The starting design was a 63-residue minibinder with three helices, set against phosphoribosylglycinamide formyltransferase from Spirochaetota. Every structure and outcome here was computed, and no binding measurements were involved.

Target sequence: MANIAVLASGSGTNFQKIGEFFQGHKKHKVKLMLCDRKAAGVFSRAINLGIPAIYIPYFGRDKSEVESDITQELEKNHIDLVVLAGFMRILSEDFVNRWHGKVVNIHPSLLPRHPGAHGILDSWSSNDGELGISIHWVDQGMDTGSIIRQKAFTRTPGMSLKDTEQKIHALEYEVYPQVILELCDTFDKKDRK

Starting binder sequence: QEKKIKDEGDRQLLIKMGEELIGPNADPESSEEDLRIYRTMKRISKKHDVSLAYVGQEYLKSR

Here is the predicted structure of the unmutated complex.
Amino acid sequence: MANIAVLASGSGTNFQKIGEFFQGHKKHKVKLMLCDRKAAGVFSRAINLGIPAIYIPYFGRDKSEVESDITQELEKNHIDLVVLAGFMRILSEDFVNRWHGKVVNIHPSLLPRHPGAHGILDSWSSNDGELGISIHWVDQGMDTGSIIRQKAFTRTPGMSLKDTEQKIHALEYEVYPQVILELCDTFDKKDRK
Amino acid sequence: QEKKIKDEGDRQLLIKMGEELIGPNADPESSEEDLRIYRTMKRISKKHDVSLAYVGQEYLKSR
Repeated sequence: MANIAVLASGSGTNFQKIGEFFQGHKKHKVKLMLCDRKAAGVFSRAINLGIPAIYIPYFGRDKSEVESDITQELEKNHIDLVVLAGFMRILSEDFVNRWHGKVVNIHPSLLPRHPGAHGILDSWSSNDGELGISIHWVDQGMDTGSIIRQKAFTRTPGMSLKDTEQKIHALEYEVYPQVILELCDTFDKKDRK
Repeated sequence: QEKKIKDEGDRQLLIKMGEELIGPNADPESSEEDLRIYRTMKRISKKHDVSLAYVGQEYLKSR
């Protein structure tokens, strides 16, 4: 059995799909959601899904204090996998080292292309013939962690930014829960030998 | 194992503070008062040896 925590900062659409995917799952559980922003739509989603939600304030605190609180909650809930889903804070090197091999992120571009906060906009603005998503480990790599999975679609001429966002989100909803399941099954196999 | 807060005053205070931070009518702007509320919730949660996730569970039950 693997315990999953999801970190989010916004509307929580990926969290919603992940929570739905694991609802009633016999082996793995979304144990909690942590969010750094009070007004984030993800809290309503967590409430409706029956997943405990924690507000972790960054306001007025050093990052190290915040990350110590996050680690305490993850440990208290026996979390095996930390899933970043629209989480906008940059995790410190110390946190990433502490949780090495246990933190996964999804980025809305075909990394190493278009890293950073504007991956969809930058992808849409480019001449790239294919757009897509990357799921990767969060580690100490310069710009990105080790790639776990990428999924692409072929660009349609004249495709709007809004259409591109919708296609990207559709890929995220399809692929991220499945990759999370595969990672959780890896923990389960190691435990069961 | 799930733990319960037997002190009804502490339990109700945690539920109220959770609603102020993450409820449907919570102020969207972060402030020093939010940090004060959060630290009070942490202290009470520690007192009873429960995770802050307990607040979410109690809020769901009260809906």

The binder's first helix laid L21 and I22 against target K38, Y55 and F43. On the second helix, D34, R39 and K42 formed salt bridges with target K38, E65 and D69, respectively, while L35 rested on target R61 and Y38 hydrogen-bonded to target D69. The third helix covered target I47, P52 and I54, and the backbone of its L52 hydrogen-bonded to target E73.

Round 1 combined I5V, in a loop near the binder's N-terminus, with S45I, in the second helix. Think of the pair as a large predicted upgrade to binding. Neither position held a steady contact with the target before or after. Elsewhere, binder I22 reached target A53, binder K42 gained a hydrogen bond to target Q72, and the backbone of binder A53 gained one to target E73. The mutations may have changed how the helices settled, though neither could be credited alone. Both were carried forward.

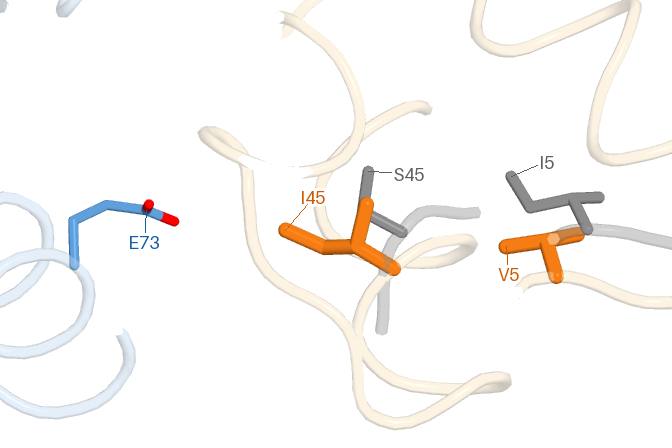
S45I and I5V with target E73, showing old side chains in gray, new ones in orange and target residues in blue. Here and below, any dashes link polar atoms that lie close in one sampled model; the discussion ignores those that don't recur across predictions.

Round 2 placed D27P and S30P in the loop between the first two helices. The predicted affinity of this variant came out ahead of the best design so far. Position 27 kept its backbone hydrogen bond to target K38. S30 had only grazed target K38, Y55 and F59, whereas P30 packed against F59, and binder I22 shifted from target A53 to Y55. Proline restricts the backbone and offers a nonpolar ring to an aromatic neighbor, and either property might have helped. Both prolines were kept.

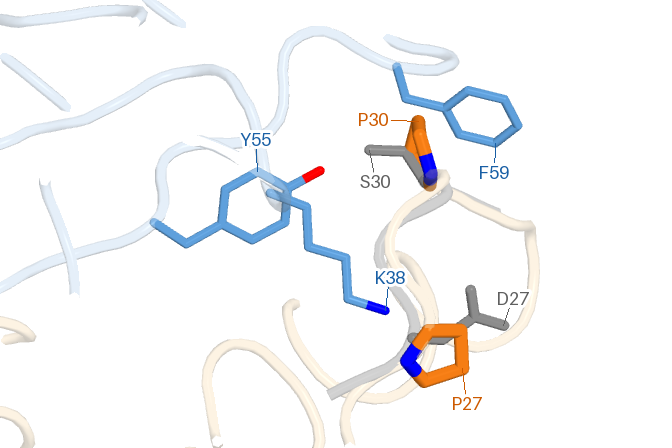
S30P and D27P with target K38, Y55 and F59.

Round 3 tried K42R in the second helix and D49F in the following loop. With these mutations, the complex was predicted to form far less readily, and no reliable binding arrangement emerged. Binder K42 had engaged target D69 and Q72, while D49 had held target K76 through a salt bridge and a backbone hydrogen bond. Phenylalanine cannot pair with a charge, and arginine keeps lysine's charge but changes its shape. Either could have been responsible, and both were dropped.

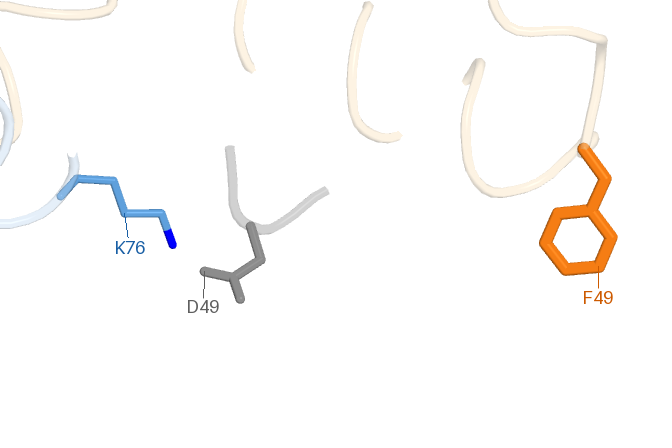
D49F with target K76, the variant laid onto the earlier design's pose.

Round 4 paired L35F in the second helix with G56N in the third. Together they amounted to a large predicted downgrade to binding. L35 had fitted against target G60 and R61, but F35 kept only R61. N56 packed on target A53 and hydrogen-bonded to its backbone, where glycine had hardly made contact. Binder D34 also gained contacts with target Y55, and binder Y38 with target I56. However, Y38 lost target R61 and its hydrogen bond to D69, and binder R39 lost its salt bridge to target E65. The added bulk may have displaced the second helix from its acidic partners. The variant was set aside.

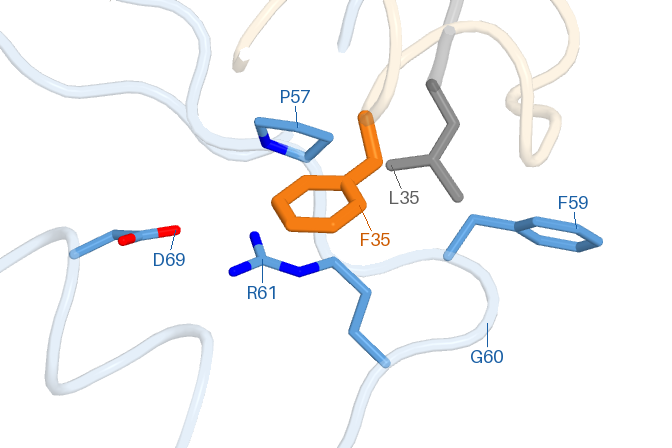
L35F with target P57, F59, G60, R61 and D69.

Round 5 introduced E29M in the proline-bearing loop along with L35T. Computed affinity fell far behind that of the best design so far. Position 29 only brushed target K38 with either side chain. T35 stayed on target R61 and hydrogen-bonded to the backbone of F59, but no longer packed on G60. Binder Y38 and R39 gained some packing, so the contacts did not readily explain so large a drop. Both replacements of L35 had lost target G60, suggesting that leucine's shape suited this loop, though neither was tested alone. These mutations were not kept.

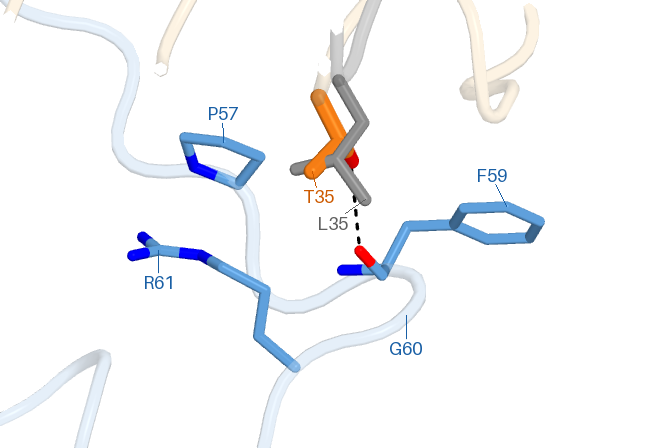
L35T with target P57, F59, G60 and R61.

Round 6 made E29A and P30I in the same binder loop. The modelled complex formed much less readily. A29 remained at the fringe of target K38, and I30 packed on target F59 as proline had. Farther away, binder I22 slipped from target Y55 back to A53, and binder L35 lost target G60. Proline may have contributed by shaping the loop, beyond touching F59, although E29A could not be excluded as the cause. Both mutations were discarded.

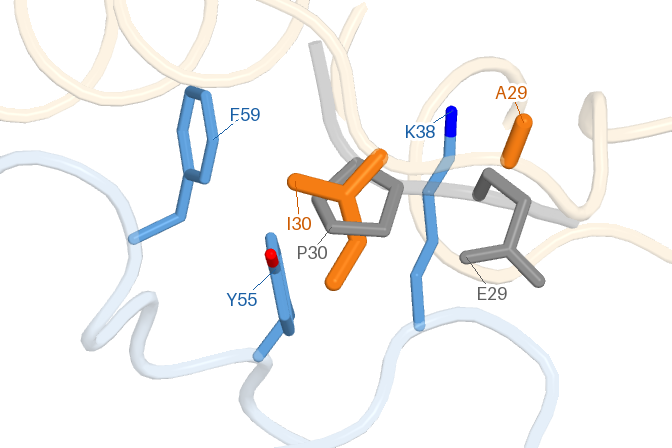
P30I and E29A with target K38, Y55 and F59.

Round 7 tested G18N alone, in the first helix. Think of it as an upgrade to predicted binding. Glycine had made no steady contact, and asparagine only skimmed target A53, which explained little. Replacing a flexible glycine may instead have steadied the helix that carried binder L21 and I22. G18N joined the best design so far.

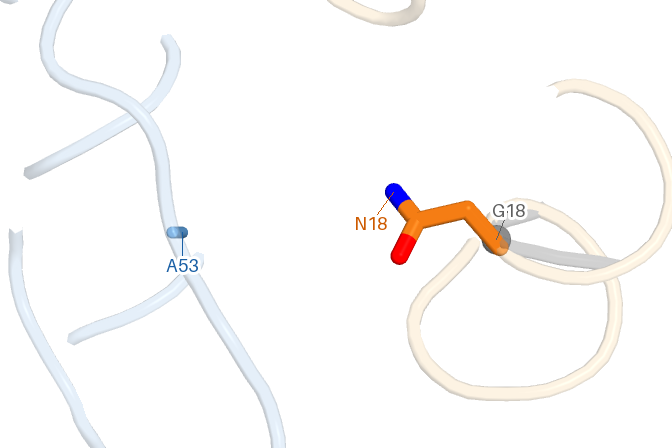
G18N with target A53.

Round 8 combined D34E in the second helix with L52K at the start of the third. Predicted affinity came out far behind the best design so far, and the binder had no dependable placement on the target. D34 had packed against target K38 and formed a salt bridge with it. L52 had lain on target I54 and E73, with its backbone bonded to E73. The longer glutamate may have misplaced its charge, or lysine may have put a charge against nonpolar I54. Neither mutation was retained.

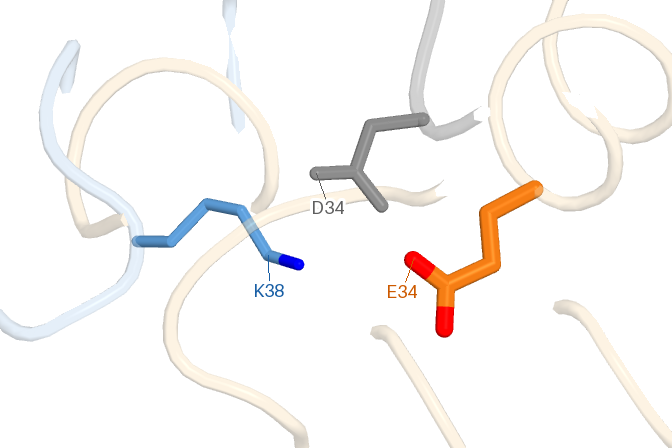
D34E with target K38, the variant laid onto the earlier design's pose.

Round 9 made the single mutation D34W. With it, the complex was expected to form less readily. Tryptophan still packed on target K38 but could not form the salt bridge. Binder P27 also lost its backbone hydrogen bond to that lysine, and binder I22 lost target Y55. A short acidic side chain seemed to suit this spot, perhaps holding K38 where the binder's loop could reach it too. D34 stayed.

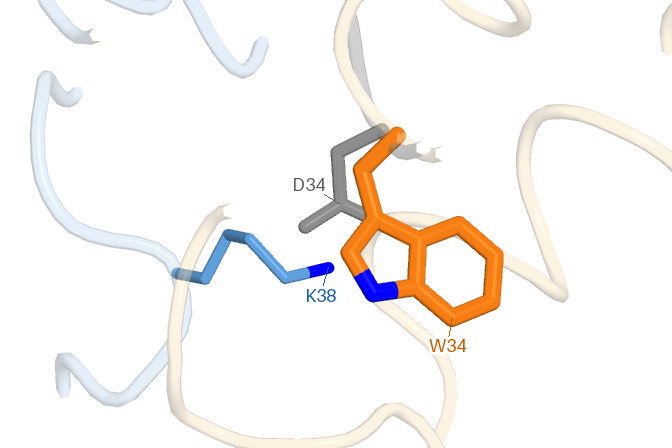
D34W with target K38.

Round 10 tried E20Y in the first helix. It was a neutral mutation for predicted binding. Glutamate and tyrosine each made only glancing contact with target K38, so the position seemed too peripheral for charge or ring to matter much. Binder I22 picked up target A53 and binder P30 picked up target K38, without evident benefit. E20 was left in place.

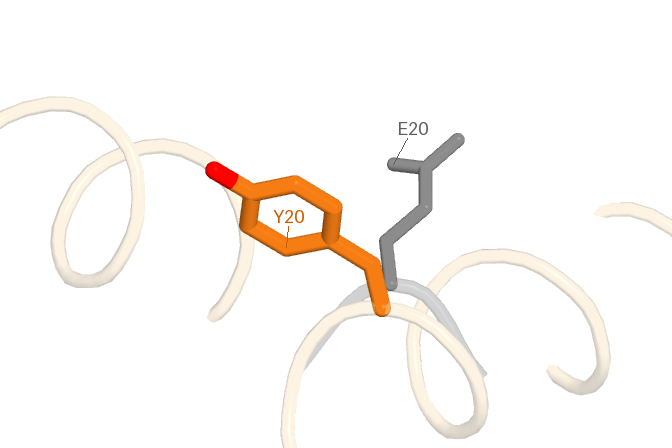
E20Y, with no target residue close enough to be drawn.

Round 11 shortened the neighboring side chain with E19D. The variant's computed affinity came out about even with the best design so far. Neither residue held a steady contact with the target, and the negative charge was preserved, so the interface probably sensed little difference. The mutation was not adopted.

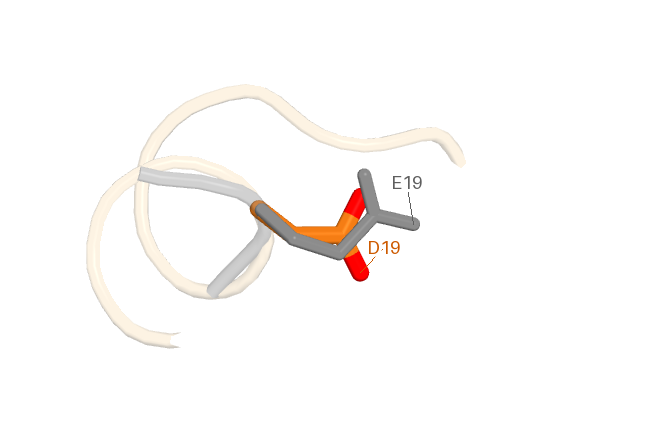
E19D, with no target residue close enough to be drawn.

Round 12 revisited the binder's loop with P27N. The complex was predicted to form about as readily as before. Aspartate, proline and asparagine had now all supported the backbone hydrogen bond to target K38, consistent with a bond that needed no particular one of them. This hinted that S30P had mattered more in round 2, without establishing it. P27 remained.

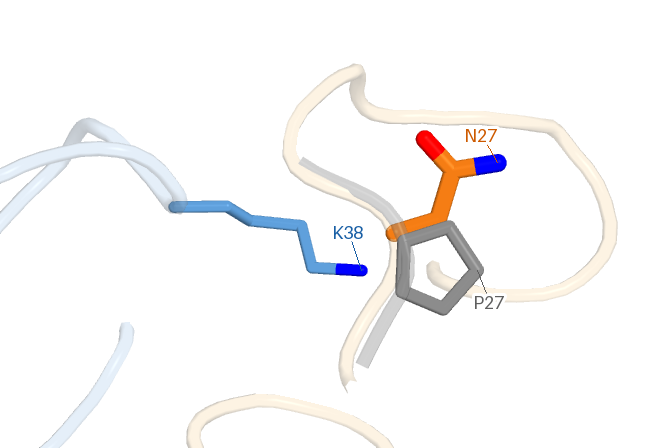
P27N with target K38.

Round 13 paired E29R with S51T, in the loop leading into the third helix. Think of these as neutral for modelled binding. R29 remained marginal to target K38 despite the reversed charge. T51 packed on target K76 as serine had, although binder D49 lost its backbone hydrogen bond to that residue. The apparent tolerance at position 29 pointed tentatively to L35T and P30I as the costly mutations in rounds 5 and 6. The best design so far was unchanged.

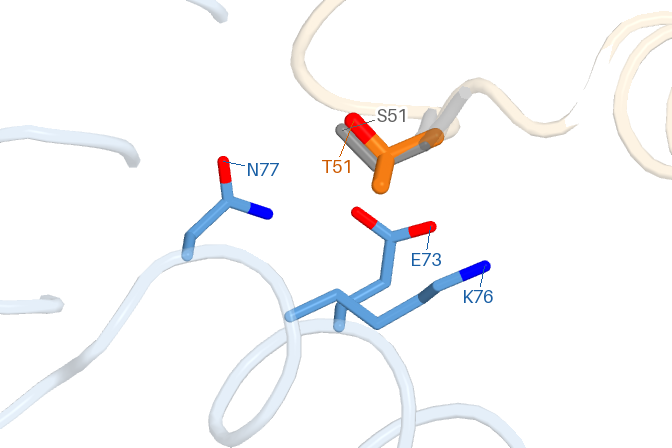
S51T with target E73, K76 and N77.

Round 14 removed a side chain with L52G. Expected affinity was about level with the best design so far. Glycine gave up the packing on target I54 and E73 but preserved the backbone hydrogen bond to E73, which may have been this position's more important contribution. Loss of leucine's packing alone was therefore an unlikely explanation for round 8. L52 was kept.

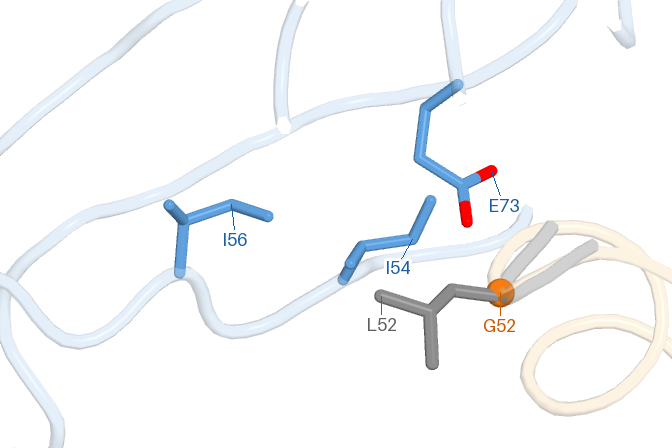
L52G with target I54, I56 and E73.

Round 15 changed the binder's C-terminal residue with R63Q. The computed complex formed about as readily. Arginine had leaned on target I47, whereas glutamine scarcely reached it. That contact probably added little, perhaps because binder L60 also covered I47. The mutation was not taken up.

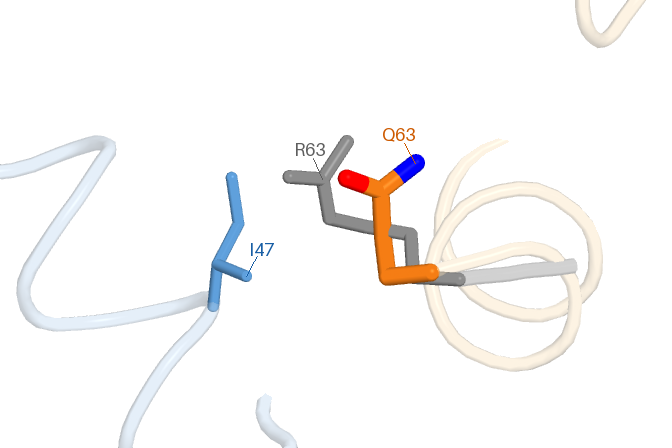
R63Q with target I47.

The best design overall was the one from round 7, carrying I5V, G18N, D27P, S30P and S45I. It had a confidently modelled interface and was predicted to bind far better than the start.

Final binder sequence: QEKKVKDEGDRQLLIKMNEELIGPNAPPEPSEEDLRIYRTMKRIIKKHDVSLAYVGQEYLKSR

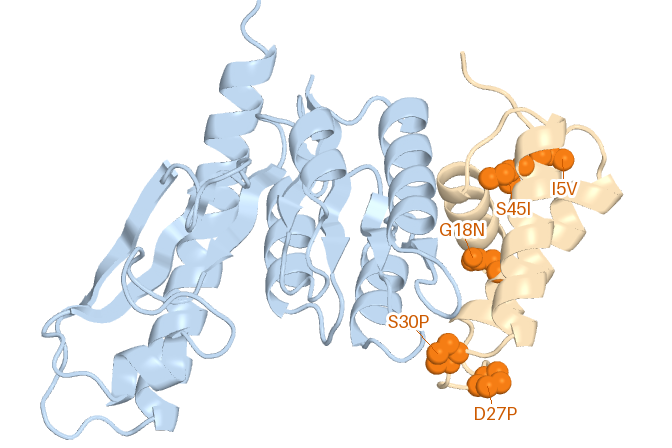
The whole final complex, with the target in pale blue, the binder in pale orange and the side chains that differ from the start as orange spheres.

For this target, the predictions favor a binder that meets the exposed charges with complementary side chains. The clearest case was the short acid D34 against target K38. The best design also paired binder R39 with target E65, K42 with target D69 and Q72, and D49 with target K76, while Y38 hydrogen-bonded to target D69. Its nonpolar contacts came from binder L21 and I22 around target Y55 and F43, P30 on target F59, L35 on target G60 and R61, and L60 across target I47 and P52, though none of these was changed in isolation. Backbone hydrogen bonds ran from binder position 27 to target K38 and from positions 52 and 53 to target E73.

Away from the main contacts, the predictions favor asparagine over glycine at binder position 18, and V5 together with I45. Positions 19, 20, 27, 29, 51, 52 and 63 each tolerated a substitution without gaining from it. The predictions argue against a bulky, uncharged residue at 34. With less certainty, since these came in pairs, they also argue against replacing P30 or L35, lengthening D34, putting lysine at 52, enlarging G56, or disturbing K42 and D49.